The antibody Fv covered a largely helical surface of an Ltp family lipoprotein from the Terrabacteria group, where methionines and tyrosines lay among charged side chains and short loops.

Target sequence: MANLPTEYKSALNKAYAYSEKMAMSKMGLYNQLTSEYGEKFSPEAAQYAIDNVKADWNSNTLIKARKYQDSMSMSPEAIRDQLTSEYGEKFTQEEADYAIQNLN

Starting Fv: VH: QVQLVETGGGLVQPGGSLRLSCEASEINFKSYAMTWVRQAPGKGLEWVSLIGYDGKTYLSDSLKGRFTVSRDNSKNTMNLEMNSLRAGDTAVYYCARLGFPSPDGKTVWGQGTTVTVSS VL: AIQLTQSPSSLSASVGDRVTITCQATHDDSDPANWYQQKPGKAPKLLIYDAFKLVTGVPSRFSGSGFGTTFTFTISSLQPEDIATYFCHQTQSGADIFGPGTKVEIK

A model of the two together, with the target as the first chain:
């Protein structure tokens, strides 16, 4: 445990920062950590990070849904599309269902 | 797959009126807010108005009383009615969706239409 | 209402240089900045949203950072095709605001 590669520790620190500050999805976080357009961590380090970050993915989904509703004046249908799109937030369908059901 | 095309620009006298249109080629136009942004020659971007999916309108404070935004979801169009035009309204007017990439990964800005207010 | 400032207002750099642009908001209402590129005669193009997220297909030399009231935009190695004006932007409930822009040129 204490002898984790530095890359793994760095990836986990970034995972907490993105999850806490940006309400990211699990897949969005993995992609940001591994992407040549993002943090460029190895797949192994990124997988370790998403397995060990303590995040509430449903809560993150709802936070994003509320932002799209309140700040960008989108319908629930458009919000669902943005939440699940590979070009958008990359939440799961189940997470999007949770978020839409809990919108005001 | 989102494409936005602005029309209706042209030369107009001070005090005159113009109506701009933005046509979207997107099945799901009705679900999104649409935005007008303008840019005077050599200047930065200035937000003009937004119309929500539900038809609620928001307008820059400096333009209240002169401009009105509307949408017709049956035609996939957003419109900007501009009245009491002044030289300071001379700009390229863009329609856009701001702040996030489209779900299909396409850019969501039109090419702009030019309004010139001149005696 | 929130106002955005950008610094510098313009810059001139050589190909390969690192370029950094700063955006400052007058208030922290938890809205991350977005970054648009506008090349001469063209409509703006979104490069970065939610302060950090690179739009799919945008080159990796572009990056963003920051939260609260201060956001930065970086080009790690300036290329000739990066000549443009760069705008920061925030989406507000029922309103949007742009920074004044930063014009980037090649020496």
């Amino acid at each position: 445990m204490a002898n984790l590669p530095t890359e793994y520790k760095s990836a986990l620190n970034k995972a907490y920062a993105y999850s806490e500050k940006m309400a990211m999805s699990k897949m969005g976080l993995y992609n940001q950590l591994t992407s040549e357009y993002g943090e460029k961590f190895s797949p192994e380090a990124a997988q370790y990070a998403i397995d060990n970050v303590k995040a509430d993915w449903n809560s993150n989904t709802l936070i994003k849904a509320r932002k799209y509703q309140d700040s960008m004046s989108m319908s629930p249908e458009a919000i669902r599309d943005q939440l699940t799109s590979e070009y958008g937030e990359k939440f799961t369908q189940e997470e999007a269902d949770y978020a839409i059901q809990n919108l005001n | 797959q989102v494409q936005l095309v602005e029309t209706g620009g042209g030369l107009v006298q001070p005090g005159g009126s113009l109506r701009l249109s933005c046509e979207a080629s997107e099945i799901n136009f009705k679900s999104y807010a649409m935005t007008w942004v303008r840019q005077a020659p050599g200047k930065g971007l200035e937000w003009v108005s937004l119309i929500g999916y539900d038809g609620k309108t928001y307008l820059s404070d400096s333009l209240k009383g002169r401009f009105t935004v509307s949408r017709d979801n049956s035609k996939n169009t957003m419109n900007l009615e501009m009245n009491s035009l002044r030289a300071g309204d001379t700009a390229v007017y863009y329609c856009a969706r701001l702040g996030f990439p489209s779900p299909d990964g396409k850019t969501v800005w039109g090419q702009g239409t030019t309004v010139t207010v001149s005696s | 209402a929130i106002q955005l400032t950008q610094s510098p207002s313009s810059l001139s750099a050589s190909v390969g240089d690192r370029v950094t642009i700063t955006c400052q908001a007058t208030h922290d209402d938890s809205d991350p900045a977005n970054w648009y590129q506008q090349k001469p005669g063209k409509a703006p193009k979104l490069l970065i949203y939610d302060a950090f997220k690179l739009v799919t297909g945008v080159p990796s030399r572009f990056s963003g950072s920051g939260f609260g009231t201060t956001f930065t935009f970086t080009i790690s190695s300036l290329q000739p095709e990066d000549i443009a004006t760069y705008f920061c932007h925030q989406t507000q409930s029922g309103a949007d605001i742009f920074g004044p822009g930063t014009k980037v040129e090649i020496k």

Residues were numbered sequentially along each chain, not by an antibody scheme. All structures and outcomes were computed, and none was measured in the laboratory. Each mutant was made from and compared with the running best, initially the starting Fv.

Light-chain T91Y replaced a CDR-L3 threonine that rested against target Ser71 and Met72. The edit was predicted to be tolerated, leaving the running best unchanged. The tyrosine hydrogen-bonded to the Ser71 backbone but left Met72, apparently an even trade.

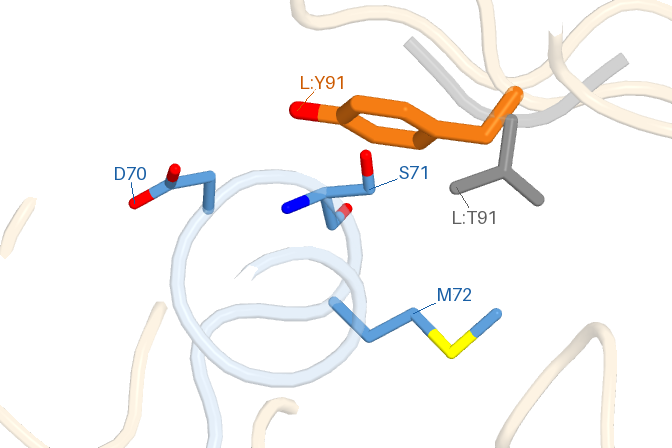
Light-chain T91Y near target Asp70, Ser71 and Met72, with the old side chain gray, the new one orange and target residues blue. Each close-up shows one of several predicted models, with close polar atoms joined by dashes; some don't hold up in repeat predictions, and the text doesn't count them.

Heavy-chain F100S removed a CDR-H3 ring lying against target Tyr68, Met72, Met74 and Gln82. This too was predicted to be tolerated and was not retained. Serine only grazed the patch, and the contacts did not explain why losing the ring cost so little.

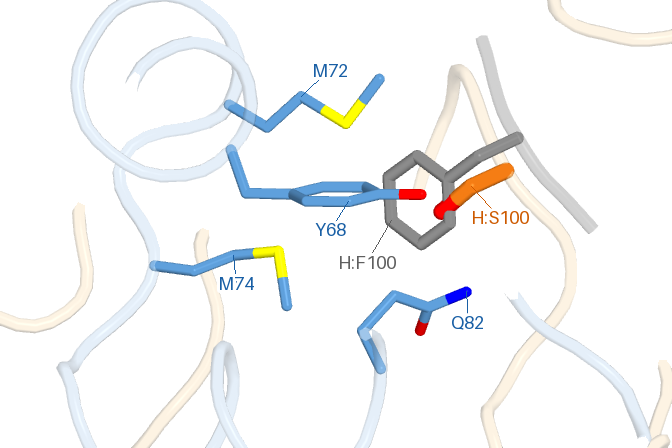
Heavy-chain F100S with target Tyr68, Met72, Met74 and Gln82.

Heavy-chain G52F added a ring to CDR-H2 where glycine had just reached target Ser73. The prediction was that it would be damaging. No reliable binding arrangement emerged, possibly because there was too little room for phenylalanine.

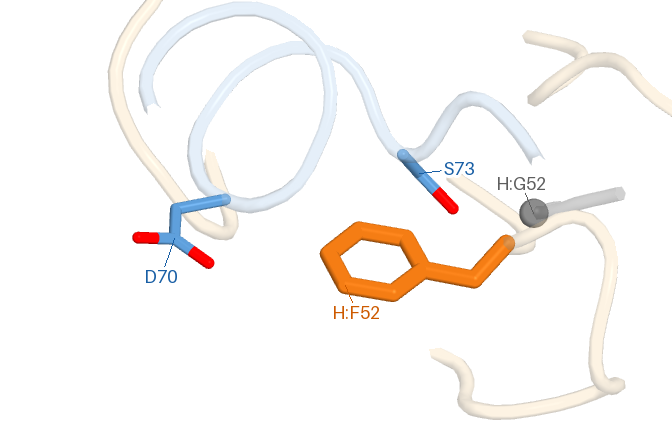
Heavy-chain G52F beside target Asp70 and Ser73.

Heavy-chain Y32W/F100I was combined with light-chain Y49F. Heavy-chain Tyr32 had contacted target Met74 and Ala78, heavy-chain Phe100 had covered the Tyr68 patch, and light-chain Tyr49 had brushed target Tyr87 and Gly88. The combination was predicted to be damaging. The Fv could not be placed with confidence, and no single edit could be blamed.

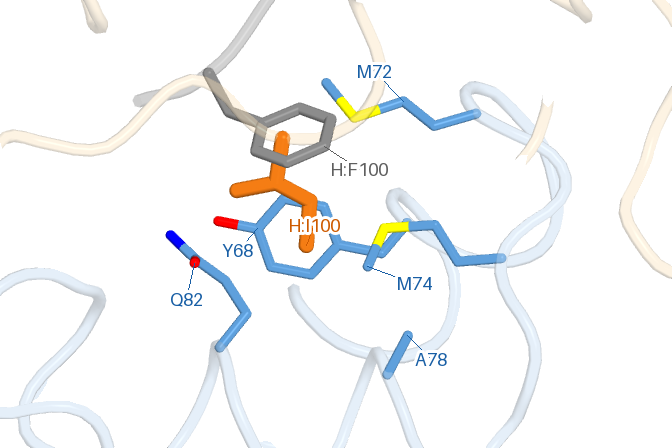
Heavy-chain F100I with target Tyr68, Met72, Met74, Ala78 and Gln82.

Heavy-chain D104E lengthened a CDR-H3 acid in marginal contact with target Tyr87. It was predicted to be neutral and was set aside. Glutamate remained just as peripheral, and a new hydrogen bond from light-chain Tyr49 to the Tyr87 backbone brought no evident benefit.

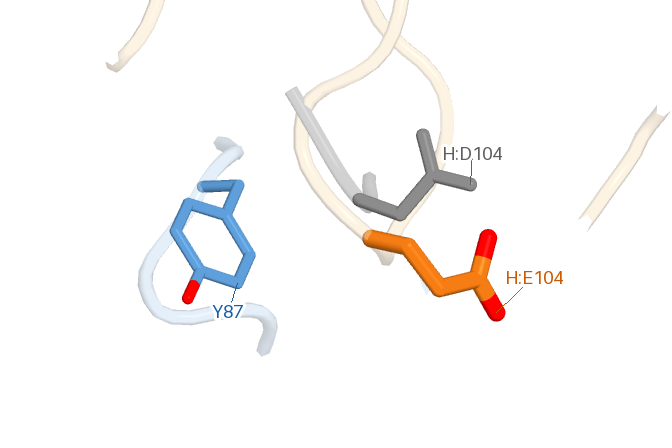
Heavy-chain D104E next to target Tyr87.

Another mutant joined heavy-chain S31Y/D104V to light-chain Y49T. Heavy-chain Ser31 had hydrogen-bonded to target Ser75 and touched Ala78, while the other replaced residues had skimmed target Tyr87. Together the edits were predicted to be damaging. The modelled complex was too uncertain to reveal contacts or a cause.

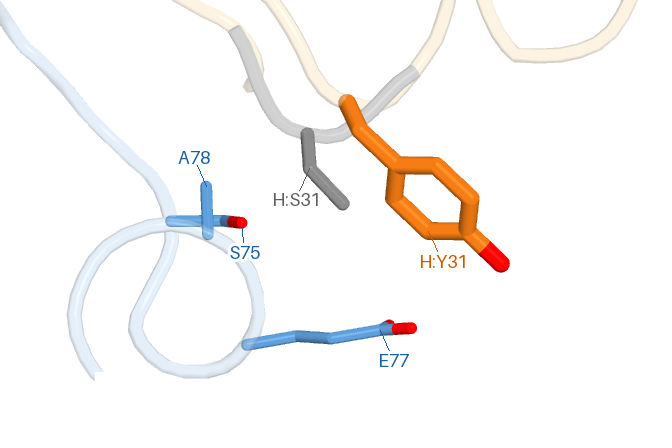
Heavy-chain S31Y near target Ser75, Glu77 and Ala78.

Heavy-chain A33G removed a CDR-H1 methyl group that sat against target Ser73. The edit was predicted to be strongly advantageous, and this mutant became the running best. Glycine formed a backbone-to-backbone hydrogen bond with Ser73, suggesting that the methyl had held the main chains apart. Heavy-chain Tyr53 lost its packing against target Ser73, as did light-chain Thr91 against target Ser71.

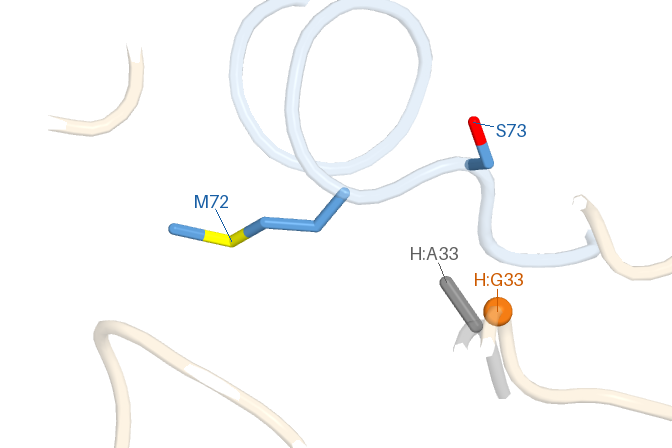
Heavy-chain A33G with target Met72 and Ser73.

Heavy-chain F100Y was then paired with light-chain F52I/T91Y. Heavy-chain Phe100 had occupied the Tyr68 patch, light-chain Phe52 had covered target Tyr18, Met22, Met24 and Gln32, and light-chain Thr91 had touched target Met72. Predicted to be advantageous, the set was carried forward. Heavy-chain Tyr100 kept the patch except for Gln82, and light-chain Ile52 kept the partners of the old ring. Light-chain Tyr91 hydrogen-bonded to the target Asp70 backbone, and light-chain Asp31 to target Ser71. This mutant alone could not apportion the gain.

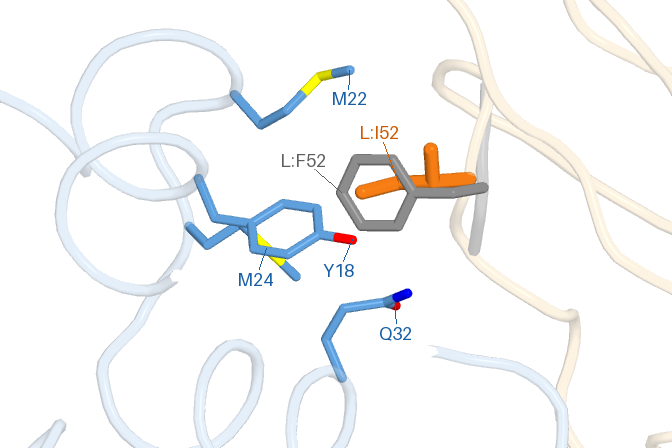
Light-chain F52I against target Tyr18, Met22, Met24 and Gln32.

Heavy-chain Y100F was combined with light-chain D50G/Y91K. Besides altering the tyrosines just introduced, this removed an aspartate that formed salt bridges with target Lys64 and Lys67 while lying near Glu89. The mutant was predicted to be damaging. Light-chain Gly50 held no stable contact, light-chain Lys91 lacked the bond to target Asp70, and heavy-chain Phe100 regained target Gln82. The lost bridges may have mattered, although light-chain Asp31 now paired with Lys67 and no edit was isolated.

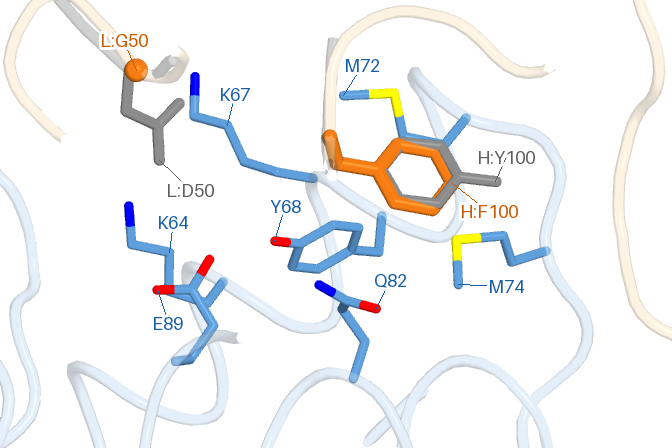
Heavy-chain Y100F and light-chain D50G with target Lys64, Lys67, Tyr68, Met72, Met74, Gln82 and Glu89.

Light-chain I52Q put an amide where isoleucine had met target Tyr18, Met22, Met24 and Gln32. This was predicted to be damaging. Of those partners, glutamine retained only Gln32, probably because a polar group suited the aromatic ring and methionines poorly.

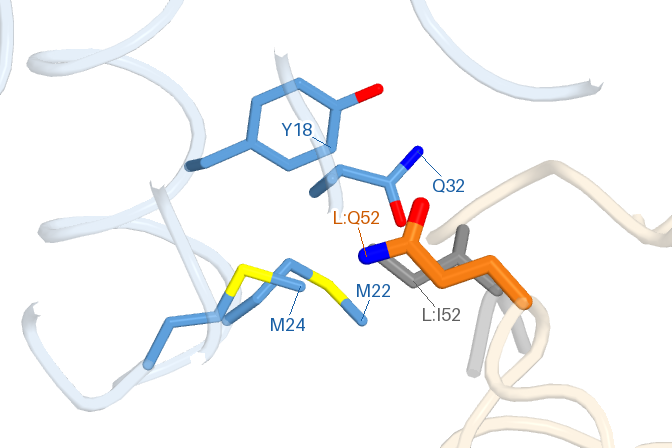
Light-chain I52Q with target Tyr18, Met22, Met24 and Gln32.

Heavy-chain Y32T shortened the CDR-H1 residue that leaned on target Met74 and Ala78. A severely damaging effect was predicted. Threonine scarcely reached the target, and heavy-chain Ser31 lost a hydrogen bond to target Ser75. The ring had probably both covered nonpolar surface and steadied its loop, and a new backbone bond from heavy-chain Gly33 to target Met72 did not compensate.

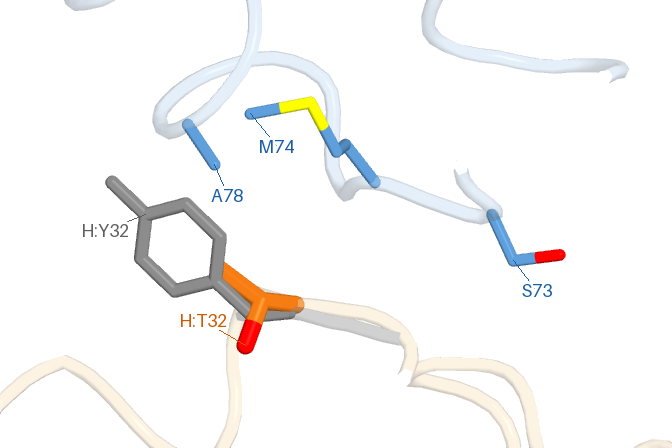
Heavy-chain Y32T near target Ser73, Met74 and Ala78.

Light-chain P32Y replaced a CDR-L1 proline that by then only grazed target Lys67. The edit was predicted to be advantageous and entered the running best. Tyrosine reached the backbone of target Lys21 with a hydrogen bond and lay against Met22. That reach probably outweighed the contacts that light-chain Asp31 lost with target Lys67 and Ser71.

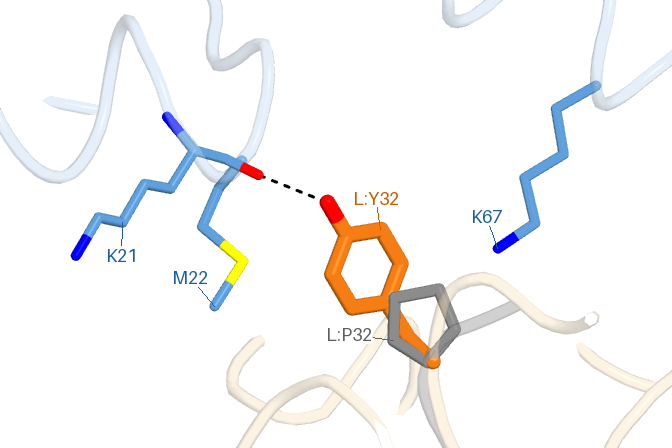
Light-chain P32Y with target Lys21, Met22 and Lys67.

Heavy-chain S31K changed the serine that bonded to target Ser75 through both backbone and side chain. It was predicted to be tolerated and was not kept. Lysine preserved the backbone pairing and added a salt bridge to target Glu77, which may merely have offset the lost hydroxyl.

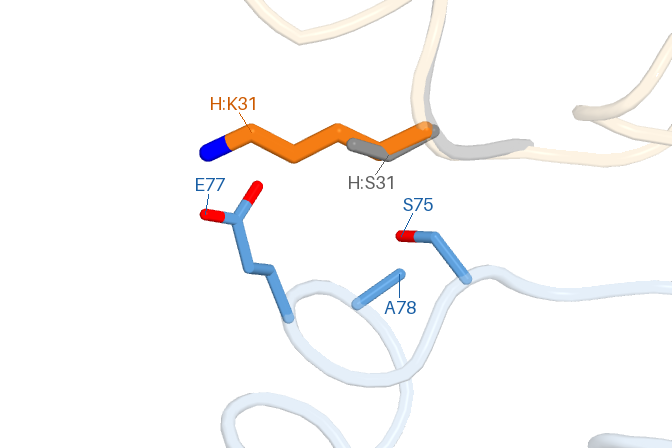
Heavy-chain S31K beside target Ser75, Glu77 and Ala78.

Light-chain Y91P removed the ring that touched target Ser71 and bonded to the Asp70 backbone. The predicted effect was neutral, so tyrosine stayed. Proline settled against target Met72 instead, implying that the hydrogen bond was dispensable.

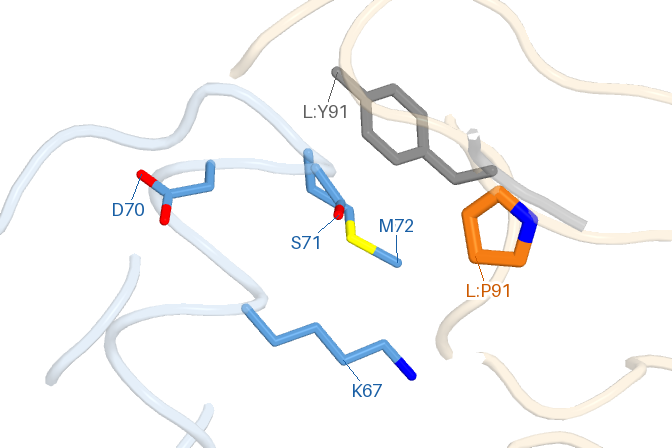
Light-chain Y91P with target Lys67, Asp70, Ser71 and Met72.

Heavy-chain L98A trimmed a CDR-H3 leucine that made only slight contact with target Met72. It was predicted to be highly damaging. Alanine lay against Met72, but heavy-chain Tyr100 left target Met74 and engaged Lys67. The leucine therefore seemed to matter as a support for the loop.

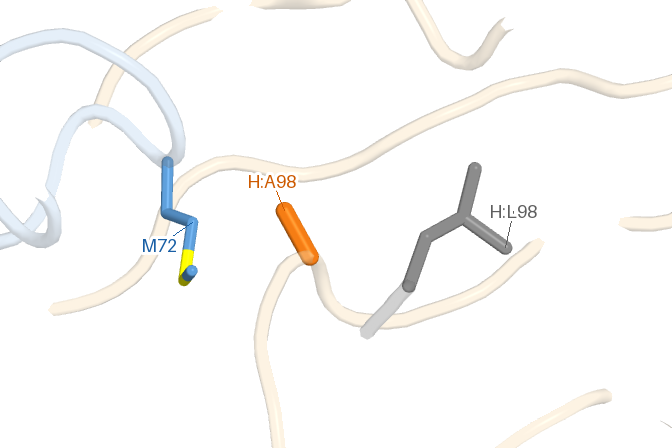
Heavy-chain L98A near target Met72, with the old binder laid onto the new pose.

Heavy-chain G99Y enlarged the neighboring glycine, which also lay at the fringe of target Met72. This mutant was likewise predicted to be severely damaging. The new ring contacted Met72, but heavy-chain Tyr100 again traded target Met74 for Lys67, and heavy-chain Ser31 lost a bond to target Ser75. The added bulk probably disturbed the seating of the loops.

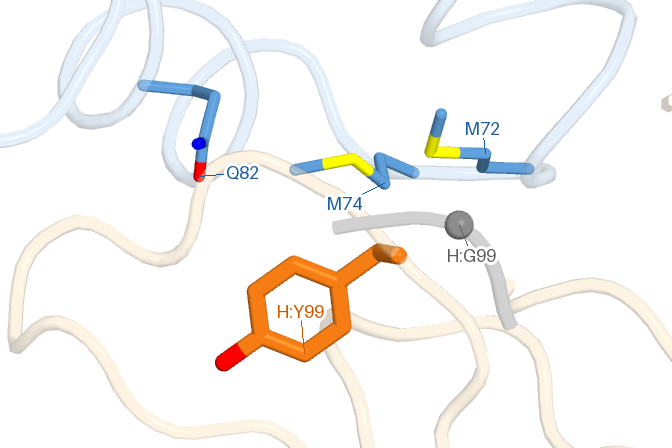
Heavy-chain G99Y with target Met72, Met74 and Gln82, the old binder laid onto the new pose.

Heavy-chain Y100F, on its own, removed the hydroxyl from the ring lying against target Tyr68, Met72 and Met74. The edit was predicted to be damaging. Phenylalanine kept those partners and added Gln82, so the contacts did not explain the preference. The result did suggest that this tyrosine had contributed to the gain when first introduced.

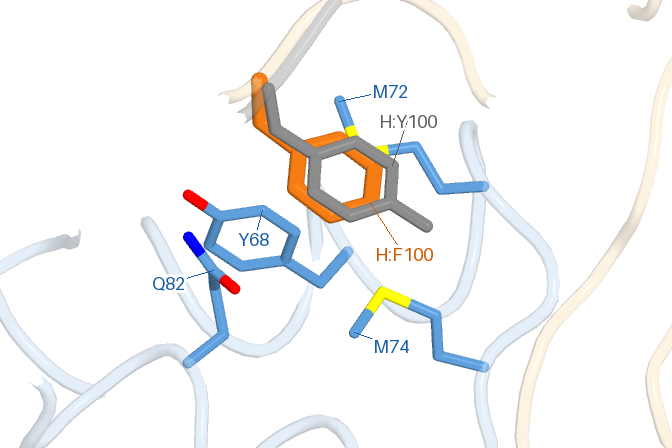
Heavy-chain Y100F against target Tyr68, Met72, Met74 and Gln82.

Light-chain Y91N placed a small amide where tyrosine had engaged target Asp70 and Ser71. It was predicted to be tolerated, and the running best stood. Asparagine touched target Met72 and bonded through its backbone to Lys67, while light-chain Asp50 lost its bridge to that lysine. The position again appeared permissive.

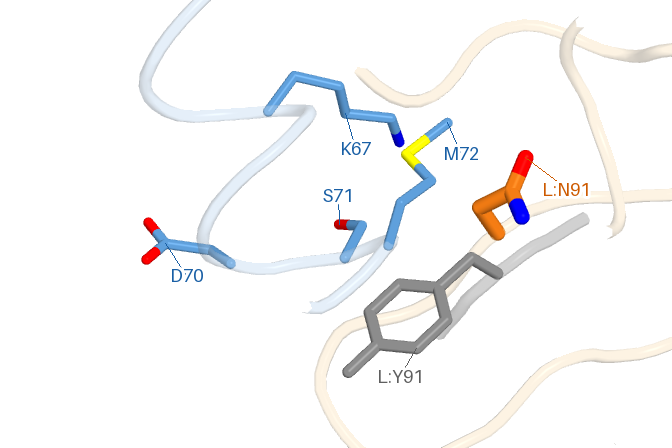
Light-chain Y91N with target Lys67, Asp70, Ser71 and Met72.

The best design overall carried heavy-chain A33G/F100Y and light-chain P32Y/F52I/T91Y. Its interface was modelled with confidence and was predicted to be far better than that of the starting Fv.

Final Fv: VH: QVQLVETGGGLVQPGGSLRLSCEASEINFKSYGMTWVRQAPGKGLEWVSLIGYDGKTYLSDSLKGRFTVSRDNSKNTMNLEMNSLRAGDTAVYYCARLGYPSPDGKTVWGQGTTVTVSS VL: AIQLTQSPSSLSASVGDRVTITCQATHDDSDYANWYQQKPGKAPKLLIYDAIKLVTGVPSRFSGSGFGTTFTFTISSLQPEDIATYFCHQYQSGADIFGPGTKVEIK

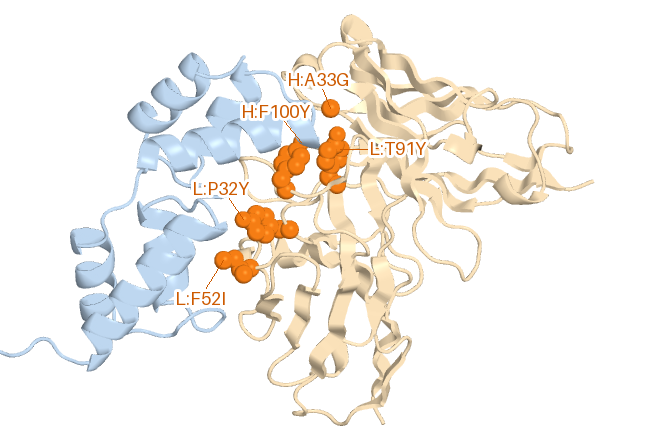
The final complex, with the target pale blue, the binder pale orange and side chains differing from the start as orange spheres.

The predictions favored close backbone pairing with the target loop from Ser73 to Ser75, with glycine at heavy-chain 33 and tyrosine at heavy-chain 32 covering target Met74 and Ala78. Tyrosine was preferred to phenylalanine at heavy-chain 100, against target Tyr68, Met72 and Met74, and heavy-chain Leu98 and Gly99 appeared to keep it in place. Around target Met22, the predictions favored a nonpolar side chain at light-chain 52 and a tyrosine at light-chain 32 that reached the target Lys21 backbone. Light-chain Asp50 and Lys53 complemented the target's Lys64, Lys67 and Glu89, although neither was tested alone. Light-chain 91 accepted varied residues, and heavy-chain 31 and 104 each tolerated a longer one. The changes to avoid were bulky rings at heavy-chain 52 or 99, shortened side chains at heavy-chain 32 or 98, and a polar amide at light-chain 52.